Target, the medium/long-chain acyl-CoA thioesterase YigI from Gammaproteobacteria: MTDQHTTTISDEEKARILQDRLKTAFNVVPFNNTIGLTITDITADTVTAQFAMQPQLIGNVFRQVLHGGVIATALDTVGGAIGMVGVYSALKGTPKEQKTARLNRFATIDMRIDYLKAGRGELFTATASLLRVGKQICVTRMELHNEKQELIAAGTATYMY

Starting nanobody, numbered sequentially along the chain: EVQLVESGGGLVQPGGSLRLSCAASGFTFSEYVMSWVRQAPGKGLEWIGEIWRSGIVLYNPSLKSLVTISRDNSKNTLYLQMNSLRAEDTATYYCTADEELPFGLPVGDDYWGQGTTVTVSS

Folding the sequences together gives this model.
């Protein structure tokens, strides 16, 4: 049937390579490096990233807590990453021209964040997972926890494709 | 017709160096993301890294200190420089090409070369 030198690569191998490429691509983004945000794991189902508290991340000088924009950046990053994983999976088997057009349309429609607790802690972990991959939209769930496993923020994002 | 032809493989001693080349034709080379992937005997595929049209190079973190990827758009050629080779670097090395989407994402219908074999052995 298949020649090992053909372009016939298993869906699992393609997914693993994509996950490694995404992880590397997000970790070289200058803004992510500026806040110390690093994606530590990407799977078919989840993305995990971490960053440590640093003085430049403080948004409320009196309370010494994370700037809300830092929290938003962390959630946006993991949400976008798992959203891309989900969309690529949903487009499996789609003809190349169609797949290219759909992937080029990938964009954030909306992100909503609930800031549930003061952003206090030494190490913060952002996680994201897929809530739904529909025909033309993808919805993700994101959470930020500190090292004490306290939920700092939670949100959802919607992407088109 | 798209063609990717890898060359430069062969037998090399541990600690040696090797430069692989991938000659490309049939598409606008400078507009594609070009990648190297390898497969050791009995193992799965391992992404080595990629170079975007902008010249940005991304490496598999576990291999970053061992390899250098470059491209020469005037020659439609992709390169992989490998130094301080070890037995575990024995593999077939493949060149791949894909249209560059935002963030260098693949379309998923990559063009692949036939591969060139590198054997690191005393």
């Amino acid at each position: 049937m298949t020649d090992q030198h053909t372009t016939t690569i298993s869906d699992e191998e393609k997914a693993r390579i994509l996950q490694d490429r995404l992880k590397t691509a997000f970790n070289v983004v200058p803004f992510n490096n500026t806040i110390g945000l690093t994606i530590t794991d990407i799977t078919a189902d989840t993305v995990t990233a971490q960053f440590a508290m640093q003085p430049q991340l403080i948004g409320n000088v009196f309370r010494q807590v994370l700037h809300g924009g830092v929290i938003a950046t962390a959630l946006d990053t993991v949400g976008g990453a798992i959203g891309m994983v989900g969309v690529y999976s949903a487009l499996k088997g789609t003809p190349k021209e169609q797949k290219t057009a759909r992937l080029n349309r990938f964009a954030t429609i909306d992100m909503r964040i609930d800031y549930l607790k003061a952003g206090r802690g030494e190490l913060f972990t952002a996680t994201a997972s897929l809530l739904r991959v529909g025909k033309q939209i993808c919805v993700t769930r994101m959470e930020l926890h500190n090292e004490k496993q306290e939920l700092i923020a939670a949100g959802t994002a919607t992407y088109m494709y | 017709e798209v063609q990717l032809v890898e060359s430069g493989g062969g037998l090399v001693q541990p600690g040696g160096s090797l430069r692989l080349s991938c000659a490309a034709s049939g598409f606008t080379f400078s507009e594609y993301v070009m990648s190297w992937v390898r497969q050791a005997p009995g193992k799965g595929l391992e992404w080595i890294g990629e170079i975007w049209r902008s010249g940005i190079v991304l490496y598999n973190p576990s291999l970053k200190s061992l390899v250098t990827i470059s491209r020469d758009n005037s020659k439609n050629t992709l390169y992989l420089q490998m130094n301080s080779l070890r037995a575990e670097d024995t593999a077939t090395y493949y060149c791949t090409a894909d249209e560059e989407l935002p963030f260098g994402l693949p379309v998923g219908d990559d063009y692949w070369g036939q591969g060139t074999t590198v054997t690191v052995s005393s």

All structures were computer models, and the effects on binding were predicted from them rather than measured.

## Leucine at 108

The CDR3 mutant p.Gly108Leu ranked level with the starting design, which remained the incumbent. Glycine had only grazed target Tyr88 and Lys99, whereas leucine rested against target Leu18 and Tyr88. These are suitable partners for a nonpolar side chain, yet the added contact brought no predicted benefit.

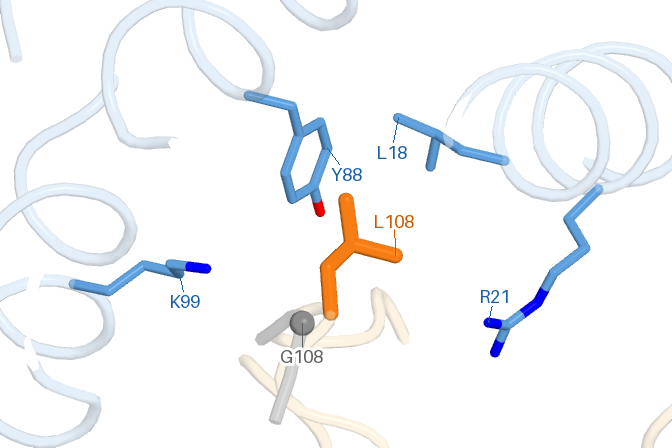
The p.Gly108Leu site, with the old side chain gray, the new one orange, and target Leu18, Arg21, Tyr88 and Lys99 blue. In every panel, a dashed line is a polar contact in that particular model; only those that persist from model to model count as bonds in the text.

## Lysine at 107

Predicted binding was essentially unchanged by p.Val107Lys. The CDR3 valine had lain against target Lys99 and Thr100; lysine instead met target Lys96 and made a backbone hydrogen bond to Lys99. Placing a positive charge beside these lysines may have offset any gain.

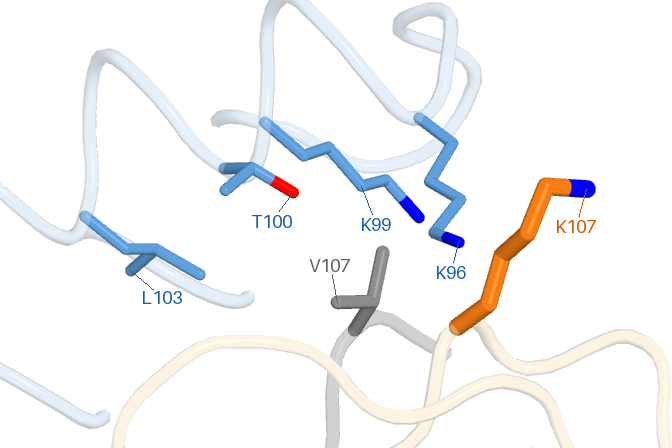
The p.Val107Lys mutation beside target Lys96, Lys99, Thr100 and Leu103.

## Aspartate at 58

In CDR2, p.Leu58Asp was predicted to weaken binding. Leucine had covered Thr24, Ala25 and Val28 on a target helix, which aspartate hardly reached. The pose shifted, and framework Leu45 and Trp47 lost some of their packing. A short, charged side chain probably suited this largely nonpolar patch poorly.

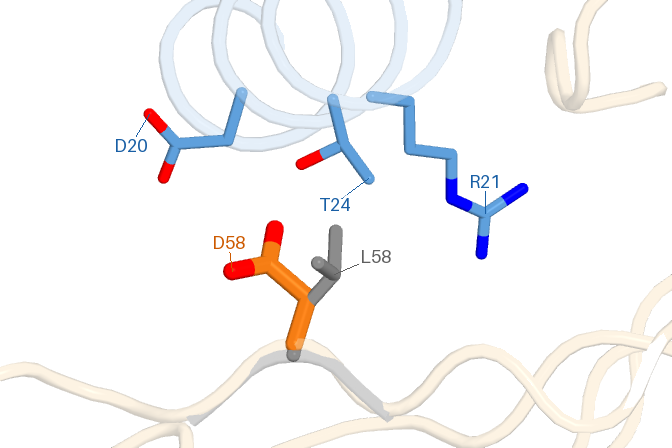
The p.Leu58Asp site near target Asp20, Arg21 and Thr24, with the old binder overlaid on the new pose.

## Tyrosine at 33

The CDR1 mutation p.Val33Tyr left the ranking about where it was. Valine had made only marginal contact with target Arg21, while tyrosine lay against it and formed a hydrogen bond. The contacts did not explain why this gave no advantage.

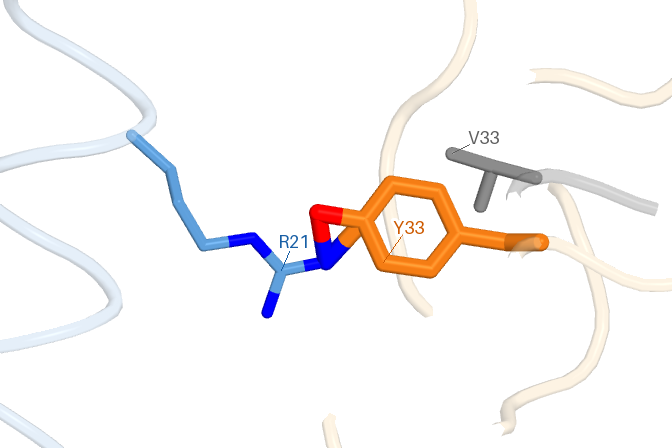
A view of p.Val33Tyr with target Arg21.

## Valine at 108

With p.Gly108Val, the design ranked alongside the incumbent. Like leucine, valine reached target Leu18 and Tyr88 from a position where glycine had offered little, so a smaller, branched side chain fared no differently.

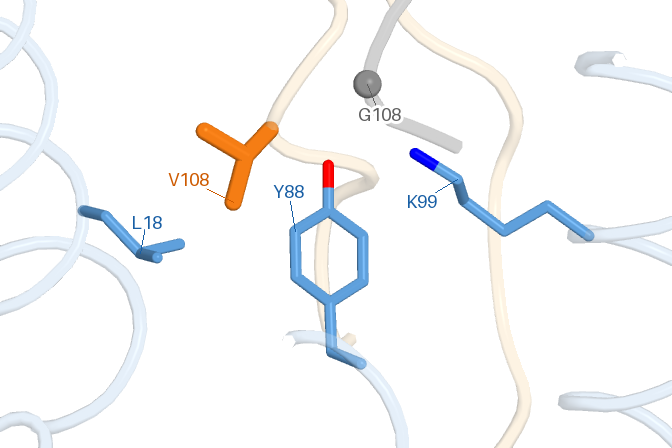
The p.Gly108Val site among target Leu18, Tyr88 and Lys99.

## Tryptophan at 109

The mutation p.Asp109Trp had no clear effect on predicted binding. This CDR3 position gave up its contact with target Lys96, and the indole settled against target Lys14 and Ile17. The exchange appeared to be an even one.

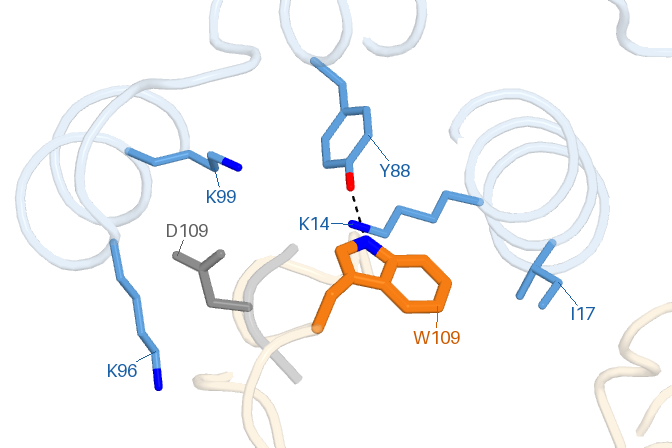
A view of p.Asp109Trp with target Lys14, Ile17, Tyr88, Lys96 and Lys99.

## Methionine at 108

The p.Gly108Met mutant ranked neither higher nor lower than the incumbent. Unlike glycine, the flexible side chain spread across target Leu18, Arg21 and Tyr88. Binder Trp112 gained contact with target Ile17, but binder Pro106 lost target Leu18, suggesting that the bulk partly redistributed existing packing.

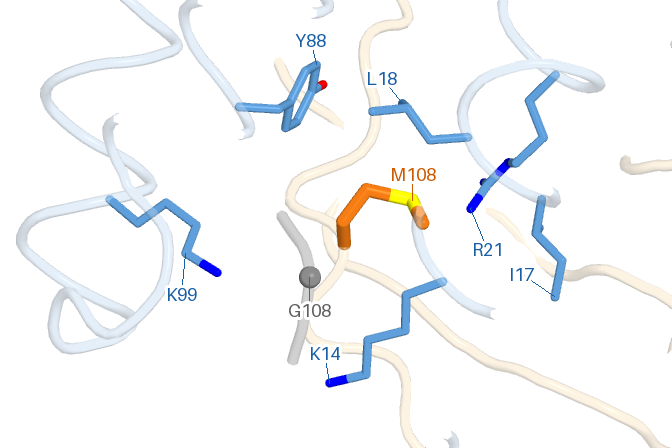
The p.Gly108Met site with target residues including Leu18, Arg21 and Tyr88.

## Isoleucine at 33

The mutation p.Val33Ile was predicted to strengthen binding, and this mutant became the incumbent. Isoleucine, like valine, only skimmed target Arg21, and binder Pro106 lost its contact with target Leu18. Neither observation accounted for the gain.

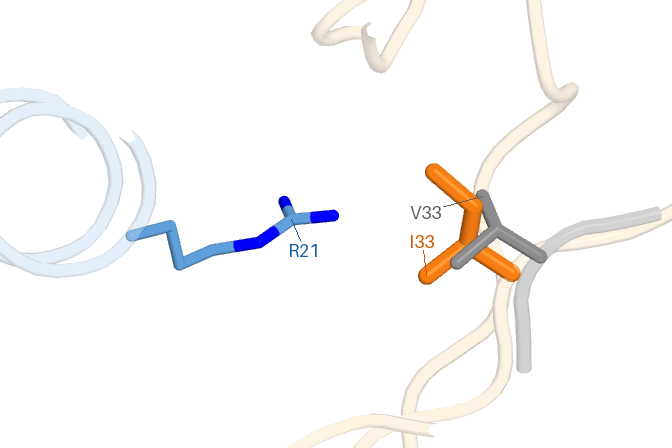
The p.Val33Ile mutation next to target Arg21.

## Lysine at 110

Added to the Ile33 incumbent, p.Asp110Lys ranked lower. The CDR3 aspartate had been at the fringe of target Arg21, and lysine brought a like charge close to it. The pose moved, breaking the salt bridge from binder Asp98 to Arg21 and costing binder Leu45 and Leu58 some packing. Repulsion was the likely cause, and new contacts from binder Leu101 and Pro102 did not compensate.

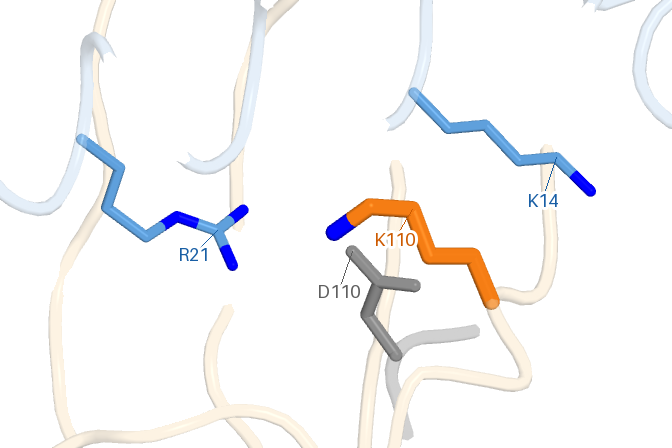
A view of p.Asp110Lys with target Lys14 and Arg21.

## Tryptophan at 106

The ranking held steady with p.Pro106Trp. Tryptophan kept the CDR3 proline's contacts with target Arg21 and Tyr88, including the backbone hydrogen bond to Tyr88, and added target Leu18 and Leu22. However, binder Val107 lost its packing against target Lys99 and Thr100, which may have cancelled the benefit.

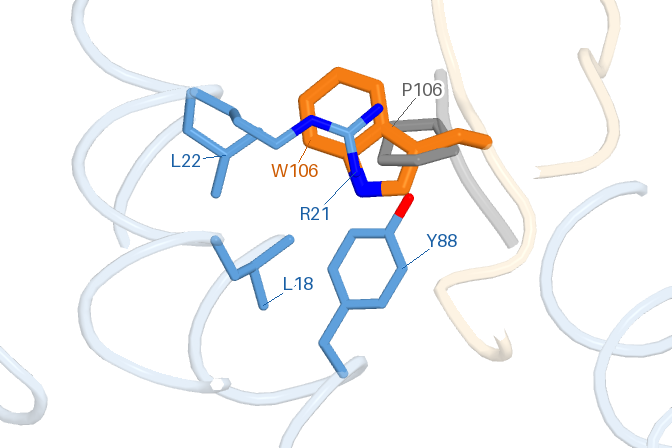
The p.Pro106Trp site among target Leu18, Arg21, Leu22 and Tyr88.

## Asparagine at 103

The CDR3 mutant p.Phe103Asn ranked higher, and the mutation was carried forward with Ile33. Phenylalanine had found no consistent partner. Asparagine hydrogen-bonded to the backbone of target Leu103 and Asn104, and also engaged Asn104 through packing and its own backbone. Nearby, binder Leu101, Pro102 and Leu105 gained contacts with target Thr100, Asn104 and Phe106, respectively, although binder Leu58 and Val107 lost some packing. The small amide probably satisfied exposed backbone groups in a way that a phenyl ring could not.

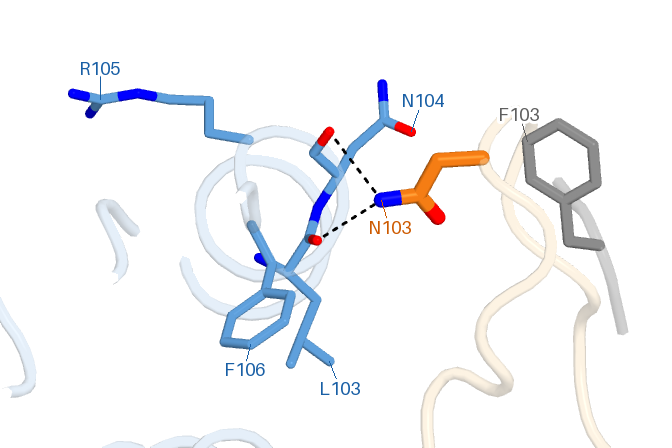
The p.Phe103Asn site near target Leu103, Asn104, Arg105 and Phe106, with the old binder overlaid on the new pose.

## Threonine at 57

No appreciable change in predicted binding followed p.Val57Thr. Neither residue at this CDR2 position held a contact with the target, which plausibly made the swap of a methyl for a hydroxyl unimportant.

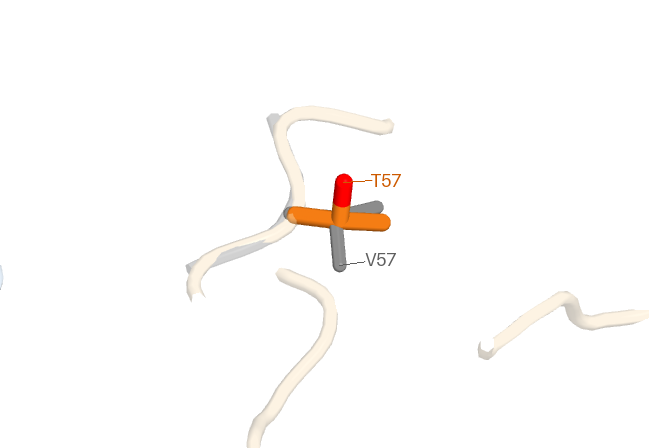
The p.Val57Thr site, with no target residue near enough to draw.

## Leucine at 110

Stronger binding was predicted for p.Asp110Leu, which joined Ile33 and Asn103 in the incumbent. In the preceding incumbent, aspartate had formed a salt bridge with target Arg21; leucine only brushed target Ile17 and Arg21, while framework Trp47 gained contact with target Asp20. The contacts alone did not explain the improvement. Since binder Glu50 and Asp98 also paired with Arg21, another acid may not have repaid the cost of shedding its water. A neutral residue would avoid both that cost and the repulsion inferred for lysine.

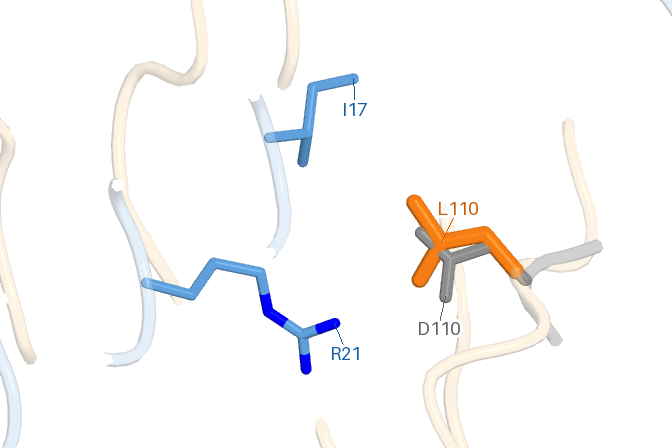
The p.Asp110Leu mutation beside target Ile17 and Arg21.

## Leucine at 107

The p.Val107Leu mutant ranked on a par with the incumbent. Leucine preserved valine's backbone hydrogen bond to target Lys99 and its contact with Thr100, and added packing against target Lys96 and Lys99. As with lysine at this position, longer reach seemed to matter little.

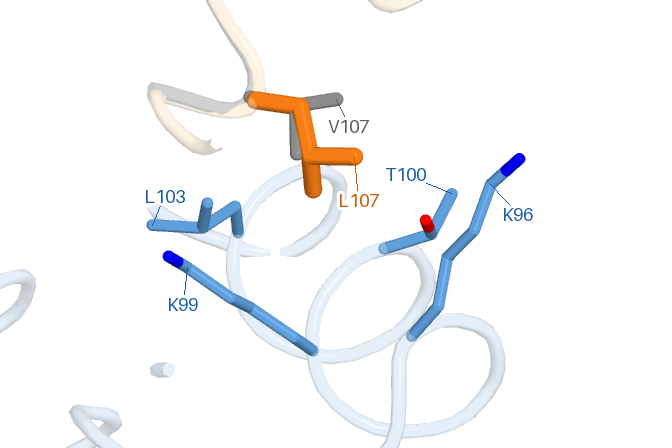
A view of p.Val107Leu with target Lys96, Lys99, Thr100 and Leu103.

## Leucine at 108 in a new background

On the incumbent carrying Ile33, Asn103 and Leu110, p.Gly108Leu was predicted to weaken binding greatly. Glycine had scarcely met target Arg21. Leucine again reached target Leu18 and Tyr88, now with a backbone hydrogen bond to Lys99. But binder Pro102 lost its packing and binder Asn103 its backbone hydrogen bond, both with target Asn104, and binder Asp109 lost packing against target Lys99. Bulk that the starting loop tolerated apparently disturbed the contacts that CDR3 had since acquired.

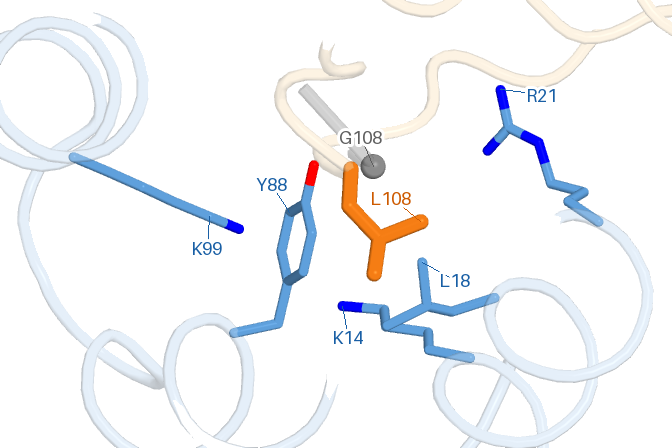
The p.Gly108Leu site among target Lys14, Leu18, Arg21, Tyr88 and Lys99.

## Serine at 98

The CDR3 mutation p.Asp98Ser lowered the ranking. Aspartate had pressed against target Arg21 in a salt bridge, whereas serine made only slight contact. Binder Glu50 also lost packing against Arg21, and binder Glu99 lost its salt bridge to target Lys96. New nonpolar contacts from binder Pro106 and Val107 did not make up the difference, suggesting that the acid helped position the loop.

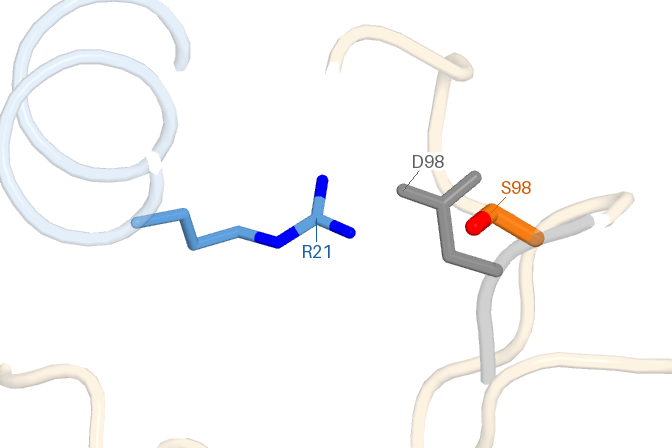
The p.Asp98Ser mutation next to target Arg21.

## The resulting design and what the predictions favored

The best design carried p.Val33Ile/p.Phe103Asn/p.Asp110Leu. It ranked far higher than the start, and its interface was modelled with confidence.

Final sequence: EVQLVESGGGLVQPGGSLRLSCAASGFTFSEYIMSWVRQAPGKGLEWIGEIWRSGIVLYNPSLKSLVTISRDNSKNTLYLQMNSLRAEDTATYYCTADEELPNGLPVGDLYWGQGTTVTVSS

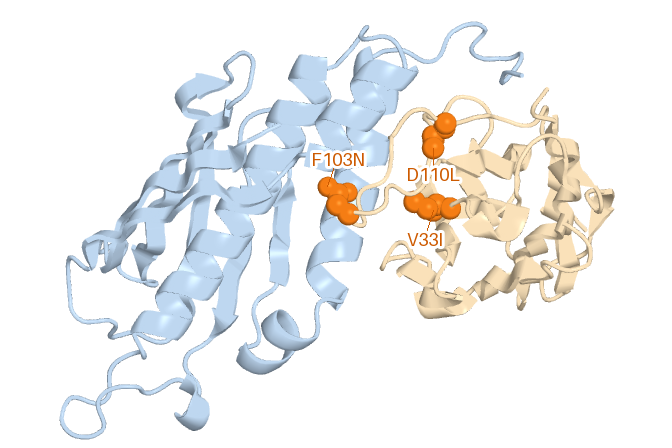
The final complex, with the target pale blue, the binder pale orange and the mutated side chains as orange spheres.

The predictions favored acids at binder positions 50 and 98 to meet target Arg21, flanked by nonpolar packing. Framework Leu45, Trp47 and Trp112 gathered around target Ile17, and binder Leu58 covered target Thr24, Ala25 and Val28. Of these binder positions, only 58 and 98 were tested by mutation.

In CDR3, they favored a small amide at 103 for the target backbone at Leu103 and Asn104, with nonpolar binder Leu101, Pro102 and Leu105 alongside. Binder Glu99 and Asp109 paired with target Lys96 and Lys99, while binder Pro106 and Val107 supplied backbone hydrogen bonds. Isoleucine at binder position 33 and leucine at 110 were preferred despite little direct contact.

The changes to avoid in the binder were aspartate at 58, a positive charge at 110, loss of the acid at 98, and leucine in place of Gly108 once the three retained mutations were present. Larger side chains at 106 through 109 made new contacts, but none improved predicted binding.